The target is a ChrR-like cupin domain-containing protein from the Terrabacteria group.

Target sequence: MKIDKDGGLVIDTDAMEWRTLAPGVGIKVLRLDRASEEWTIMIRSEKGSVLPPHQHIGNSEIYIIKGAGHHEQAGHFKTGDYVLEPDGATHSPLFFNEEVIQIMFAKGPSQFLDENGNPTFLMDVNMLSGFAEEHVLASA

Starting minibinder sequence: MVDVEGMERRMVEAIRRATSPGFLAALKGMFLAGADYNIALREELAATTGSRRERREYRREARAYRRMKRRLERAIAEKERQ

Predicted starting complex, target first:
């Protein structure tokens, strides 16, 4: 990681390790900001894998780096697409027809839900710090 | 075809590497919720598909995720005792 004089940084994400978040899902934590509760991660989803249902608290913006998939009822996405998941959005299952790599910019926590819609656990800066490499933790 | 065995190995390794009770709790939450969701999804797809072949495949996948979940639970419990 290289940090310029104004606090800007360059990270060689190819040099980072994918850390297992869930069945078939790995992440690279790029930025954690405790003051704003914002975080940035790259996500690699294997073909056929999905995350549990969750609701965003704050906007989440996604760019599809590689691959394609679809929401069962919402439509298709592919390499190069920008996806906005607005505050309060609850995700239905995503179907990945191939490996998908995406980058996500979150403006707040993600509240995970059980099959009955009840809250289970929170994905936030604190939770994600356990998946972060040391250089990311130092800049949080 | 989903590689559940590969998923399991990576997840068990992550559990065994966990260095704090708080991080282990986060892994437990996400790993078990992920397993439960993937089981439920395959069971629902099996119940709704008109294809006998797809129904068999979804049920086979659900069973694989159930086996993985049991092994994750054992690994987590073992780690919690440390």
């Amino acid at each position: 990681m290289k940090i310029d004089k104004d606090g800007g940084l360059v990270i060689d994400t190819d040099a980072m390790e994918w850390r297992t978040l869930a069945p078939g899902v790995g992440i690279k934590v790029l930025r954690l900001d405790r003051a704003s509760e914002e975080w940035t991660i790259m996500i690699r989803s294997e073909k056929g894998s999905v995350l549990p249902p969750h609701q965003h608290i704050g906007n989440s913006e996604i760019y599809i780096i590689k691959g394609a998939g679809h929401h069962e009822q919402a439509g298709h996405f592919k390499t190069g697409d920008y996806v906005l998941e607005p505050d309060g959005a609850t995700h239905s299952p995503l179907f990945f027809n191939e490996e998908v790599i995406q980058i996500m910019f979150a403006k707040g926590p993600s509240q995970f839900l059980d099959e009955n819609g009840n809250p289970t656990f929170l994905m936030d800066v604190n939770m994600l710090s356990g998946f972060a490499e040391e250089h990311v933790l130092a800049s949080a | 075809m989903v590689d559940v065995e590969g998923m399991e190995r990576r997840m068990v390794e992550a559990i065994r590497r966990a260095t704090s009770p708080g991080f282990l709790a986060a892994l437990k939450g996400m790993f078990l919720a992920g397993a439960d969701y993937n089981i439920a999804l395959r069971e629902e797809l099996a119940a709704t598909t008109g294809s006998r072949r797809e129904r068999r495949e979804y049920r086979r996948e659900a069973r694989a995720y159930r086996r993985m979940k049991r092994r994750l639970e054992r690994a987590i419990a073992e780690k919690e005792r440390q």

All structures and effects on binding here are computed, and none has been tested by experiment.

Were the binder to carry N38A, how would it fare against the starting design? It is predicted to bind better, and becomes the baseline, the best design so far. Asn38, in the binder's second helix, only grazes the target's Pro23, Gly48 and Val50, and alanine makes no steady contact. The benefit may come from removing a polar group that has no partner on this largely nonpolar surface.

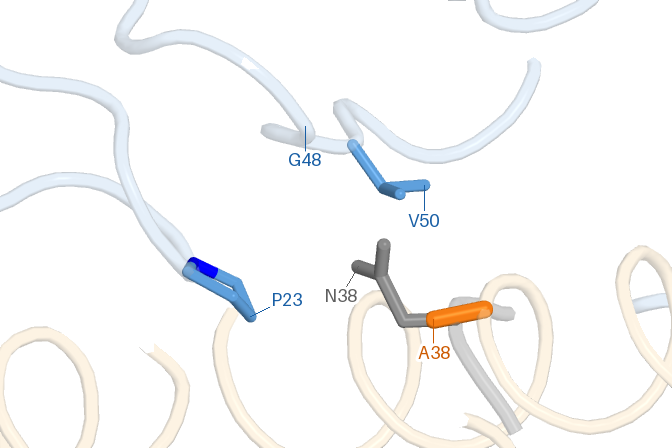
N38A beside target Pro23, Gly48 and Val50, with the old side chain gray, the new one orange and target residues blue. In every panel, a dashed line is a polar contact in that particular model; only those that persist from model to model count as bonds in the text.

Compared with the baseline, do R17E and F23Y together improve binding? No, predicted binding declines, and both are dropped. In the first helix, Glu17 gives up the salt bridge that arginine makes with the target's Glu17. Binder Tyr23 keeps phenylalanine's packing against target Gly130 and Phe131 and adds a hydrogen bond to Arg19. Losing the salt bridge could explain the decline, but neither edit is tested alone.

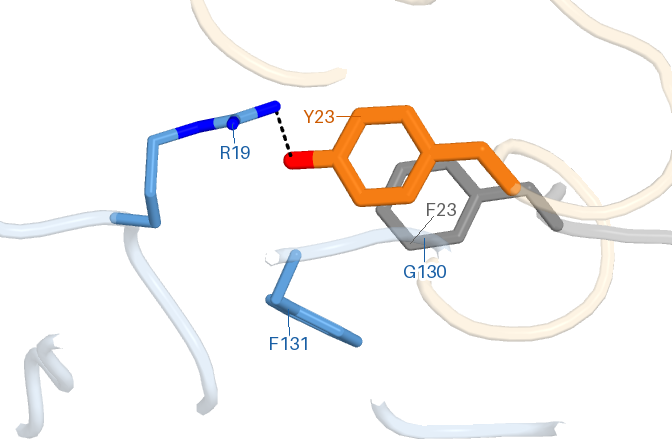
F23Y with target Arg19, Gly130 and Phe131.

Does F31Y help or hurt? Neither, by prediction, so the baseline keeps Phe31. Both rings lie against the target strand formed by Thr20, Leu21 and Ala22, and tyrosine's hydroxyl adds a hydrogen bond to the Thr20 backbone. That bond may only repay the cost of taking the hydroxyl out of water.

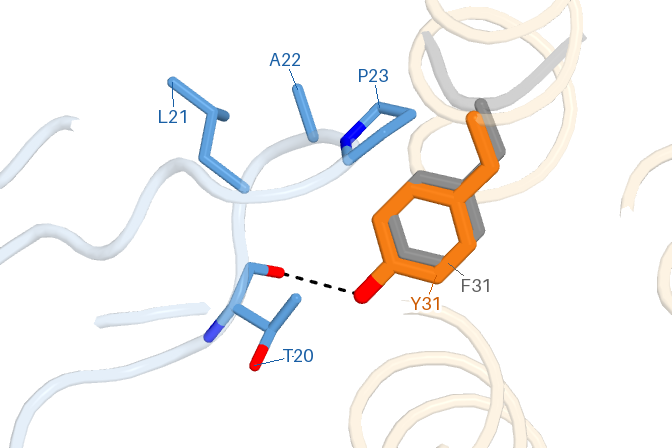
F31Y with target Thr20, Leu21, Ala22 and Pro23.

Does the R10A variant retain less affinity than the baseline? No, it is expected to retain about the same, and the edit is not adopted. Binder Arg10 forms a salt bridge with target Glu46, whereas alanine merely brushes Thr20. The bridge seems to contribute little, as is common for charge pairs that compete with water.

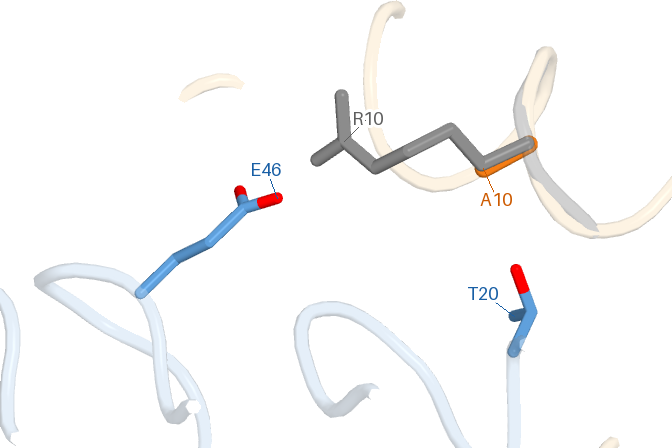
R10A with target Thr20 and Glu46.

Would A38V favor or disfavor binding? It is predicted to disfavor it, so Ala38 stays. Valine packs against target Val50, a contact alanine lacks, but its branched side chain suits helices less well and may crowd the site. With alanine ahead of both asparagine and valine, this binder position appears to prefer a small residue.

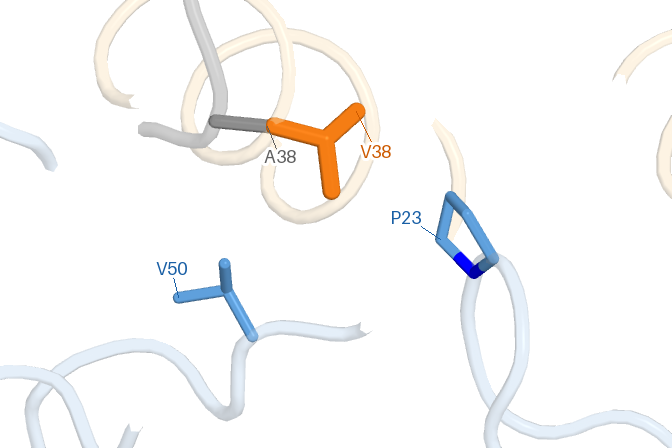
A38V with target Pro23 and Val50.

How would a binder carrying R10K and M30A fare against the baseline? Likely better, and both edits are carried forward. Lys10 keeps the salt bridge to target Glu46, though it sits near the like charge of Arg44. Met30 reaches target Leu21, Ala22, Pro52, Phe112 and Phe121, while Ala30 touches only Phe121. Meanwhile, binder Ala33 gains contact with target Thr120, and Tyr37 with Pro52. Removing bulk may let the second helix settle more comfortably, although the credit belongs to the pair.

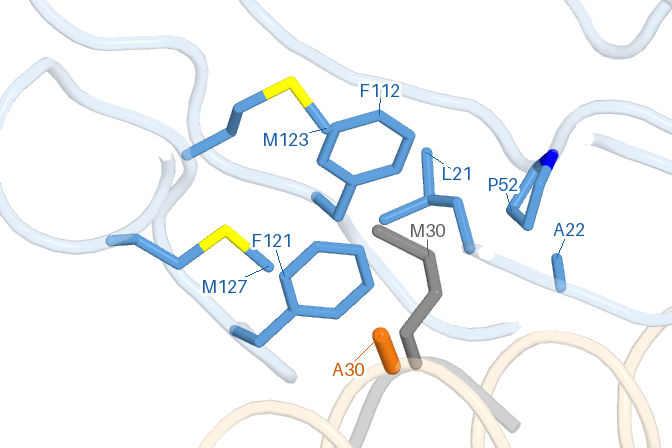
M30A with target Leu21, Ala22, Pro52, Phe112 and Phe121 among the nearby residues.

On this new baseline, does F31Y improve binding? No, predicted binding falls sharply, and Phe31 remains. Tyrosine again bonds to the backbone of target Thr20, and both rings pack against Thr20 and Leu21, so the contacts do not explain the drop. The same edit is neutral alongside binder Arg10 and Met30, a warning that a result need not transfer between designs.

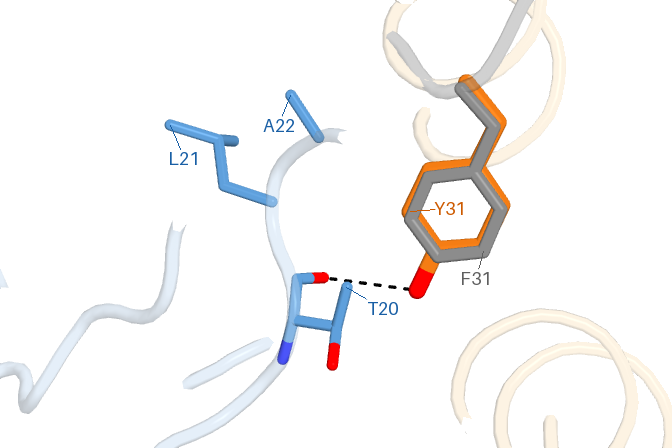
F31Y with target Thr20, Leu21 and Ala22.

Do M11A and A30I together help or hurt? They are predicted to hurt, and neither is kept. Shortening binder Met11 removes its packing against target Ala22 and Pro23. Ile30 restores the broad contacts that methionine makes at that position, but binder Ala33 loses target Thr120 and Phe121, and Leu41 loses Val50. Bulk at position 30 may prop the helix away, though the loss of Met11 could matter just as much.

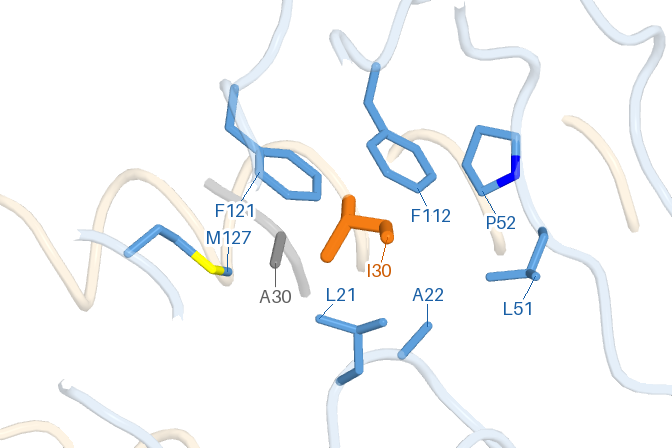
A30I with target residues including Leu21, Ala22, Pro52, Phe112 and Phe121.

Does the variant with K10R and Y65E retain less affinity? Yes, far less by prediction, so the baseline stands. Arg10 preserves the salt bridge with target Glu46. Tyr65, in the binder's third helix, lightly touches target Pro23 and Gly48, while glutamate makes no steady contact, and binder Tyr37 loses target Asp114. Bringing a negative charge toward an acidic target might be costly, but these small contact changes do not establish which edit is responsible.

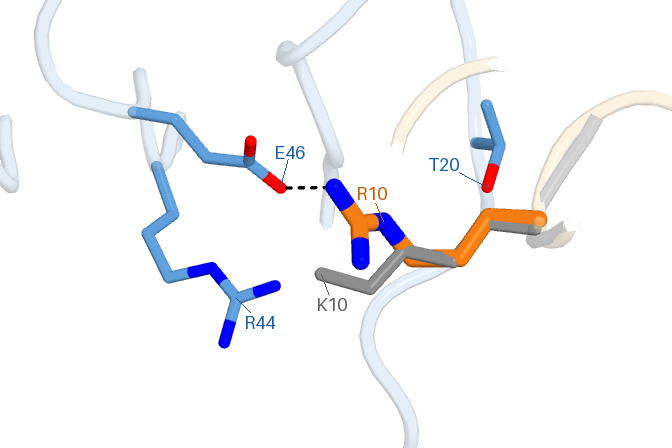
K10R with target Thr20, Arg44 and Glu46.

Would P21A favor or disfavor binding? It is expected to do neither, and is left out. Binder position 21 lies near the start of the second helix, where proline is readily accommodated. Neither residue makes steady contact with the target, which fits the unchanged outcome.

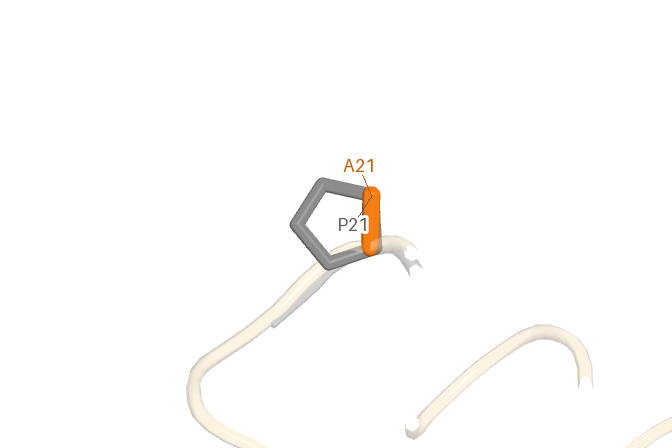
P21A, with no target residue close enough to be drawn.

Were the binder to carry V2L and A26W, how would it fare? Likely far worse than the baseline, so both are discarded. Near the binder's N-terminus, Leu2 packs against target Gly48, which valine only grazes. Ala26 just reaches target Met127, whereas tryptophan contacts Leu21, Phe121, Leu122, Met123, Met127 and Phe131 and bonds to the Leu122 backbone. So large a ring may strain the fit despite its many contacts, although its effect is not separated from that of V2L.

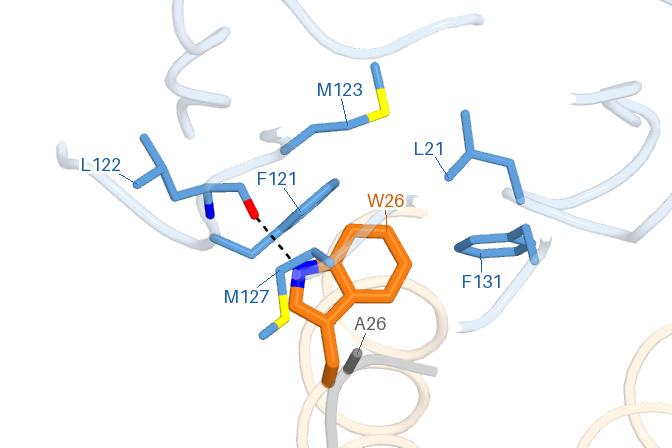
A26W with target Leu21, Phe121, Leu122, Met123, Met127 and Phe131.

Compared with the baseline, does A33G improve binding? No, modeled binding declines steeply, and Ala33 stays. Its methyl group rests against target Thr120 and Phe121, while glycine loses both and only skims Pro52. Glycine also makes a helix more flexible, so the edit probably costs both a snug contact and local stability.

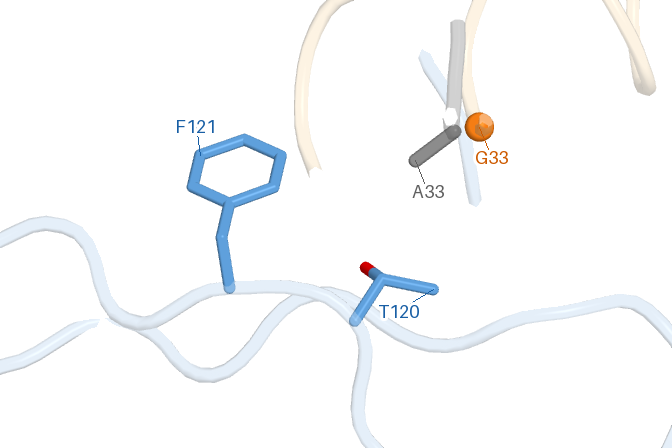
A33G with target Thr120 and Phe121.

Does R42Y help or hurt? It hurts in the prediction, and is not kept. Binder Arg42 donates a hydrogen bond to the backbone of target Gly48. Tyrosine loses that bond and makes only glancing contact with Gly48 and Phe95. Arginine's long, flexible side chain is probably better able to reach the backbone oxygen.

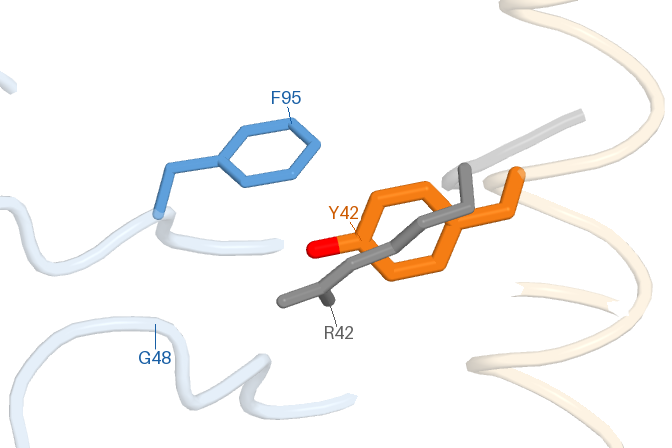
R42Y with target Gly48 and Phe95.

Does the variant with R17K and L41I retain less affinity? Yes, it is computed to retain less, and the baseline is unchanged. Lys17 keeps its positive charge but loses the salt bridge to target Glu17. Ile41 packs against target Val50 and Phe95, just as leucine does. Elsewhere, binder Lys10 loses its bridge to target Glu46, and Ala33 loses Phe121. Both replacements of Arg17 accompany a predicted decline, which suggests it matters, but each comes with a second edit.

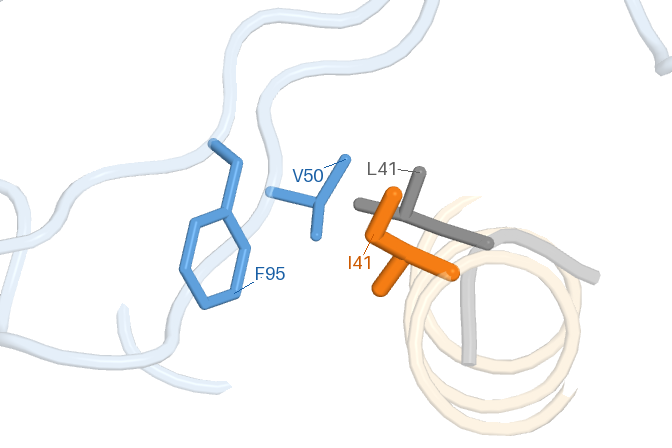
L41I with target Val50 and Phe95.

Would G34S favor or disfavor binding? It is predicted to favor it, and joins the baseline. Binder Gly34 hardly reaches target Pro23 and Pro52, whereas serine packs against both and against Ala22. Binder Phe31 also regains target Ala22, Leu45 gains Phe95, and Tyr65 gains Pro23. Serine appears to fill a small gap, and may steady the helix as well.

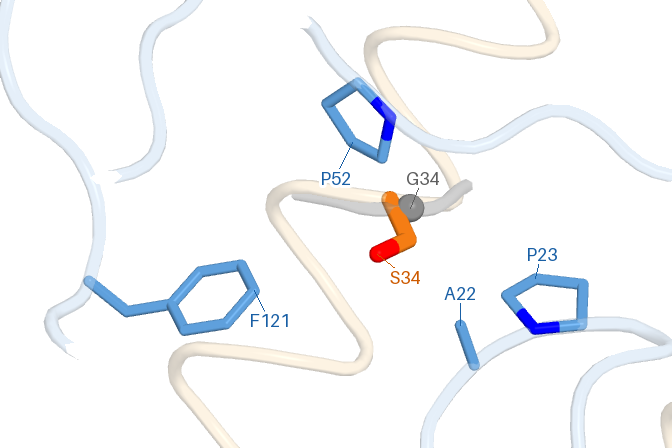
G34S with target Ala22, Pro23, Pro52 and Phe121.

How would a binder carrying F23L fare against the baseline? Likely far worse, so Phe23 is retained. Leucine still touches target Gly130 and Phe131, but binder Phe31 loses its packing against Thr20, Leu21 and Ala22. The flat aromatic ring may hold this end of the second helix in a position that leucine cannot maintain.

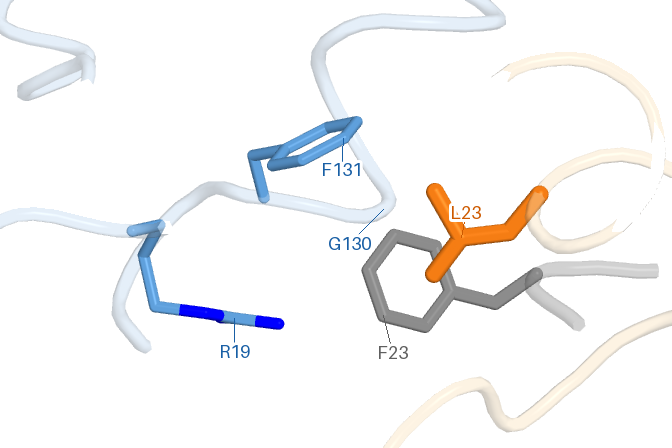
F23L with target Arg19, Gly130 and Phe131.

Compared with the baseline, does L41W improve binding? No, predicted binding declines, and Leu41 stays. Tryptophan keeps leucine's contacts with target Val50 and Phe95 and adds Gly48, Phe96 and Asn97. However, binder Ala33 loses target Thr120 and Phe121, and Met11 loses Ala22. The larger ring seems to gain local contact at the expense of the fit farther along the helix.

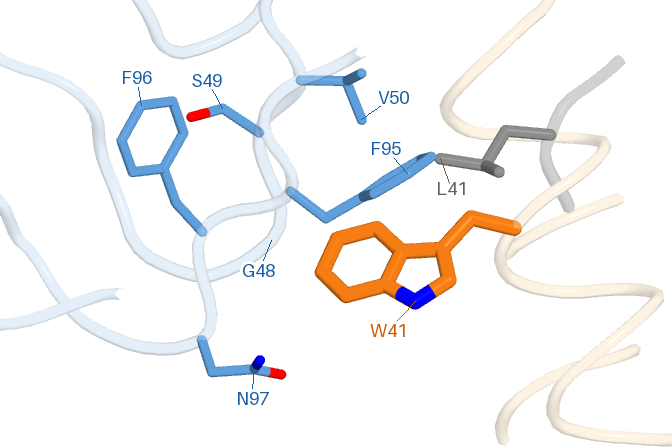
L41W with target Gly48, Ser49, Val50, Phe95, Phe96 and Asn97.

Which design comes out best overall? The one carrying R10K, M30A, G34S and N38A, which has a confidently modeled interface and is predicted to bind far better than the starting design.

Final sequence: MVDVEGMERKMVEAIRRATSPGFLAALKGAFLASADYAIALREELAATTGSRRERREYRREARAYRRMKRRLERAIAEKERQ

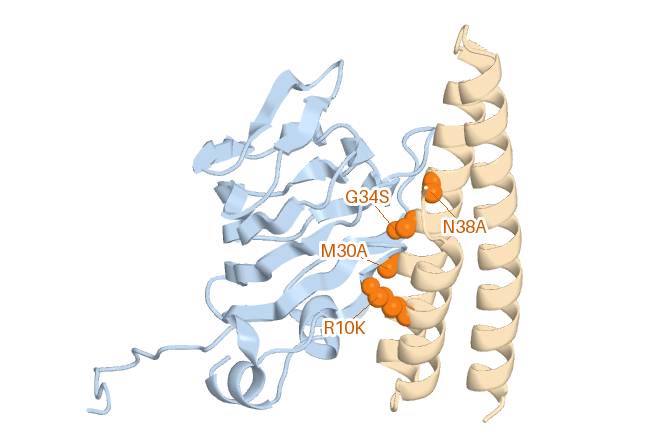
The final complex, with the target pale blue, the binder pale orange and the side chains that differ from the start as orange spheres.

What does this target want from a binder? The predictions favor a closely seated second helix with small residues along its middle: alanine at 33 against target Thr120 and Phe121, serine at 34 against Ala22, Pro23 and Pro52, and alanine at 38. Alanine also appears to suit position 30, though that evidence comes from paired edits.

Around these, they favor binder Phe23 against target Gly130 and Phe131, Phe31 along Thr20 to Ala22, Leu41 against Val50 and Phe95, and Arg42 bonding to the Gly48 backbone. Binder Tyr37 covers the patch around target Pro52, and Met7 and Met11 meet Pro23, but none of these is varied alone. The salt bridge from binder Arg17 may be worth keeping, while the one from position 10 looks dispensable.

The predictions argue against glycine at 33 or 34, leucine at 23, tyrosine at 31 or 42, and extra bulk at 38 or 41, and possibly at 26 or 30. On this surface, added contacts seem to pay only when they preserve the fit of the whole helix.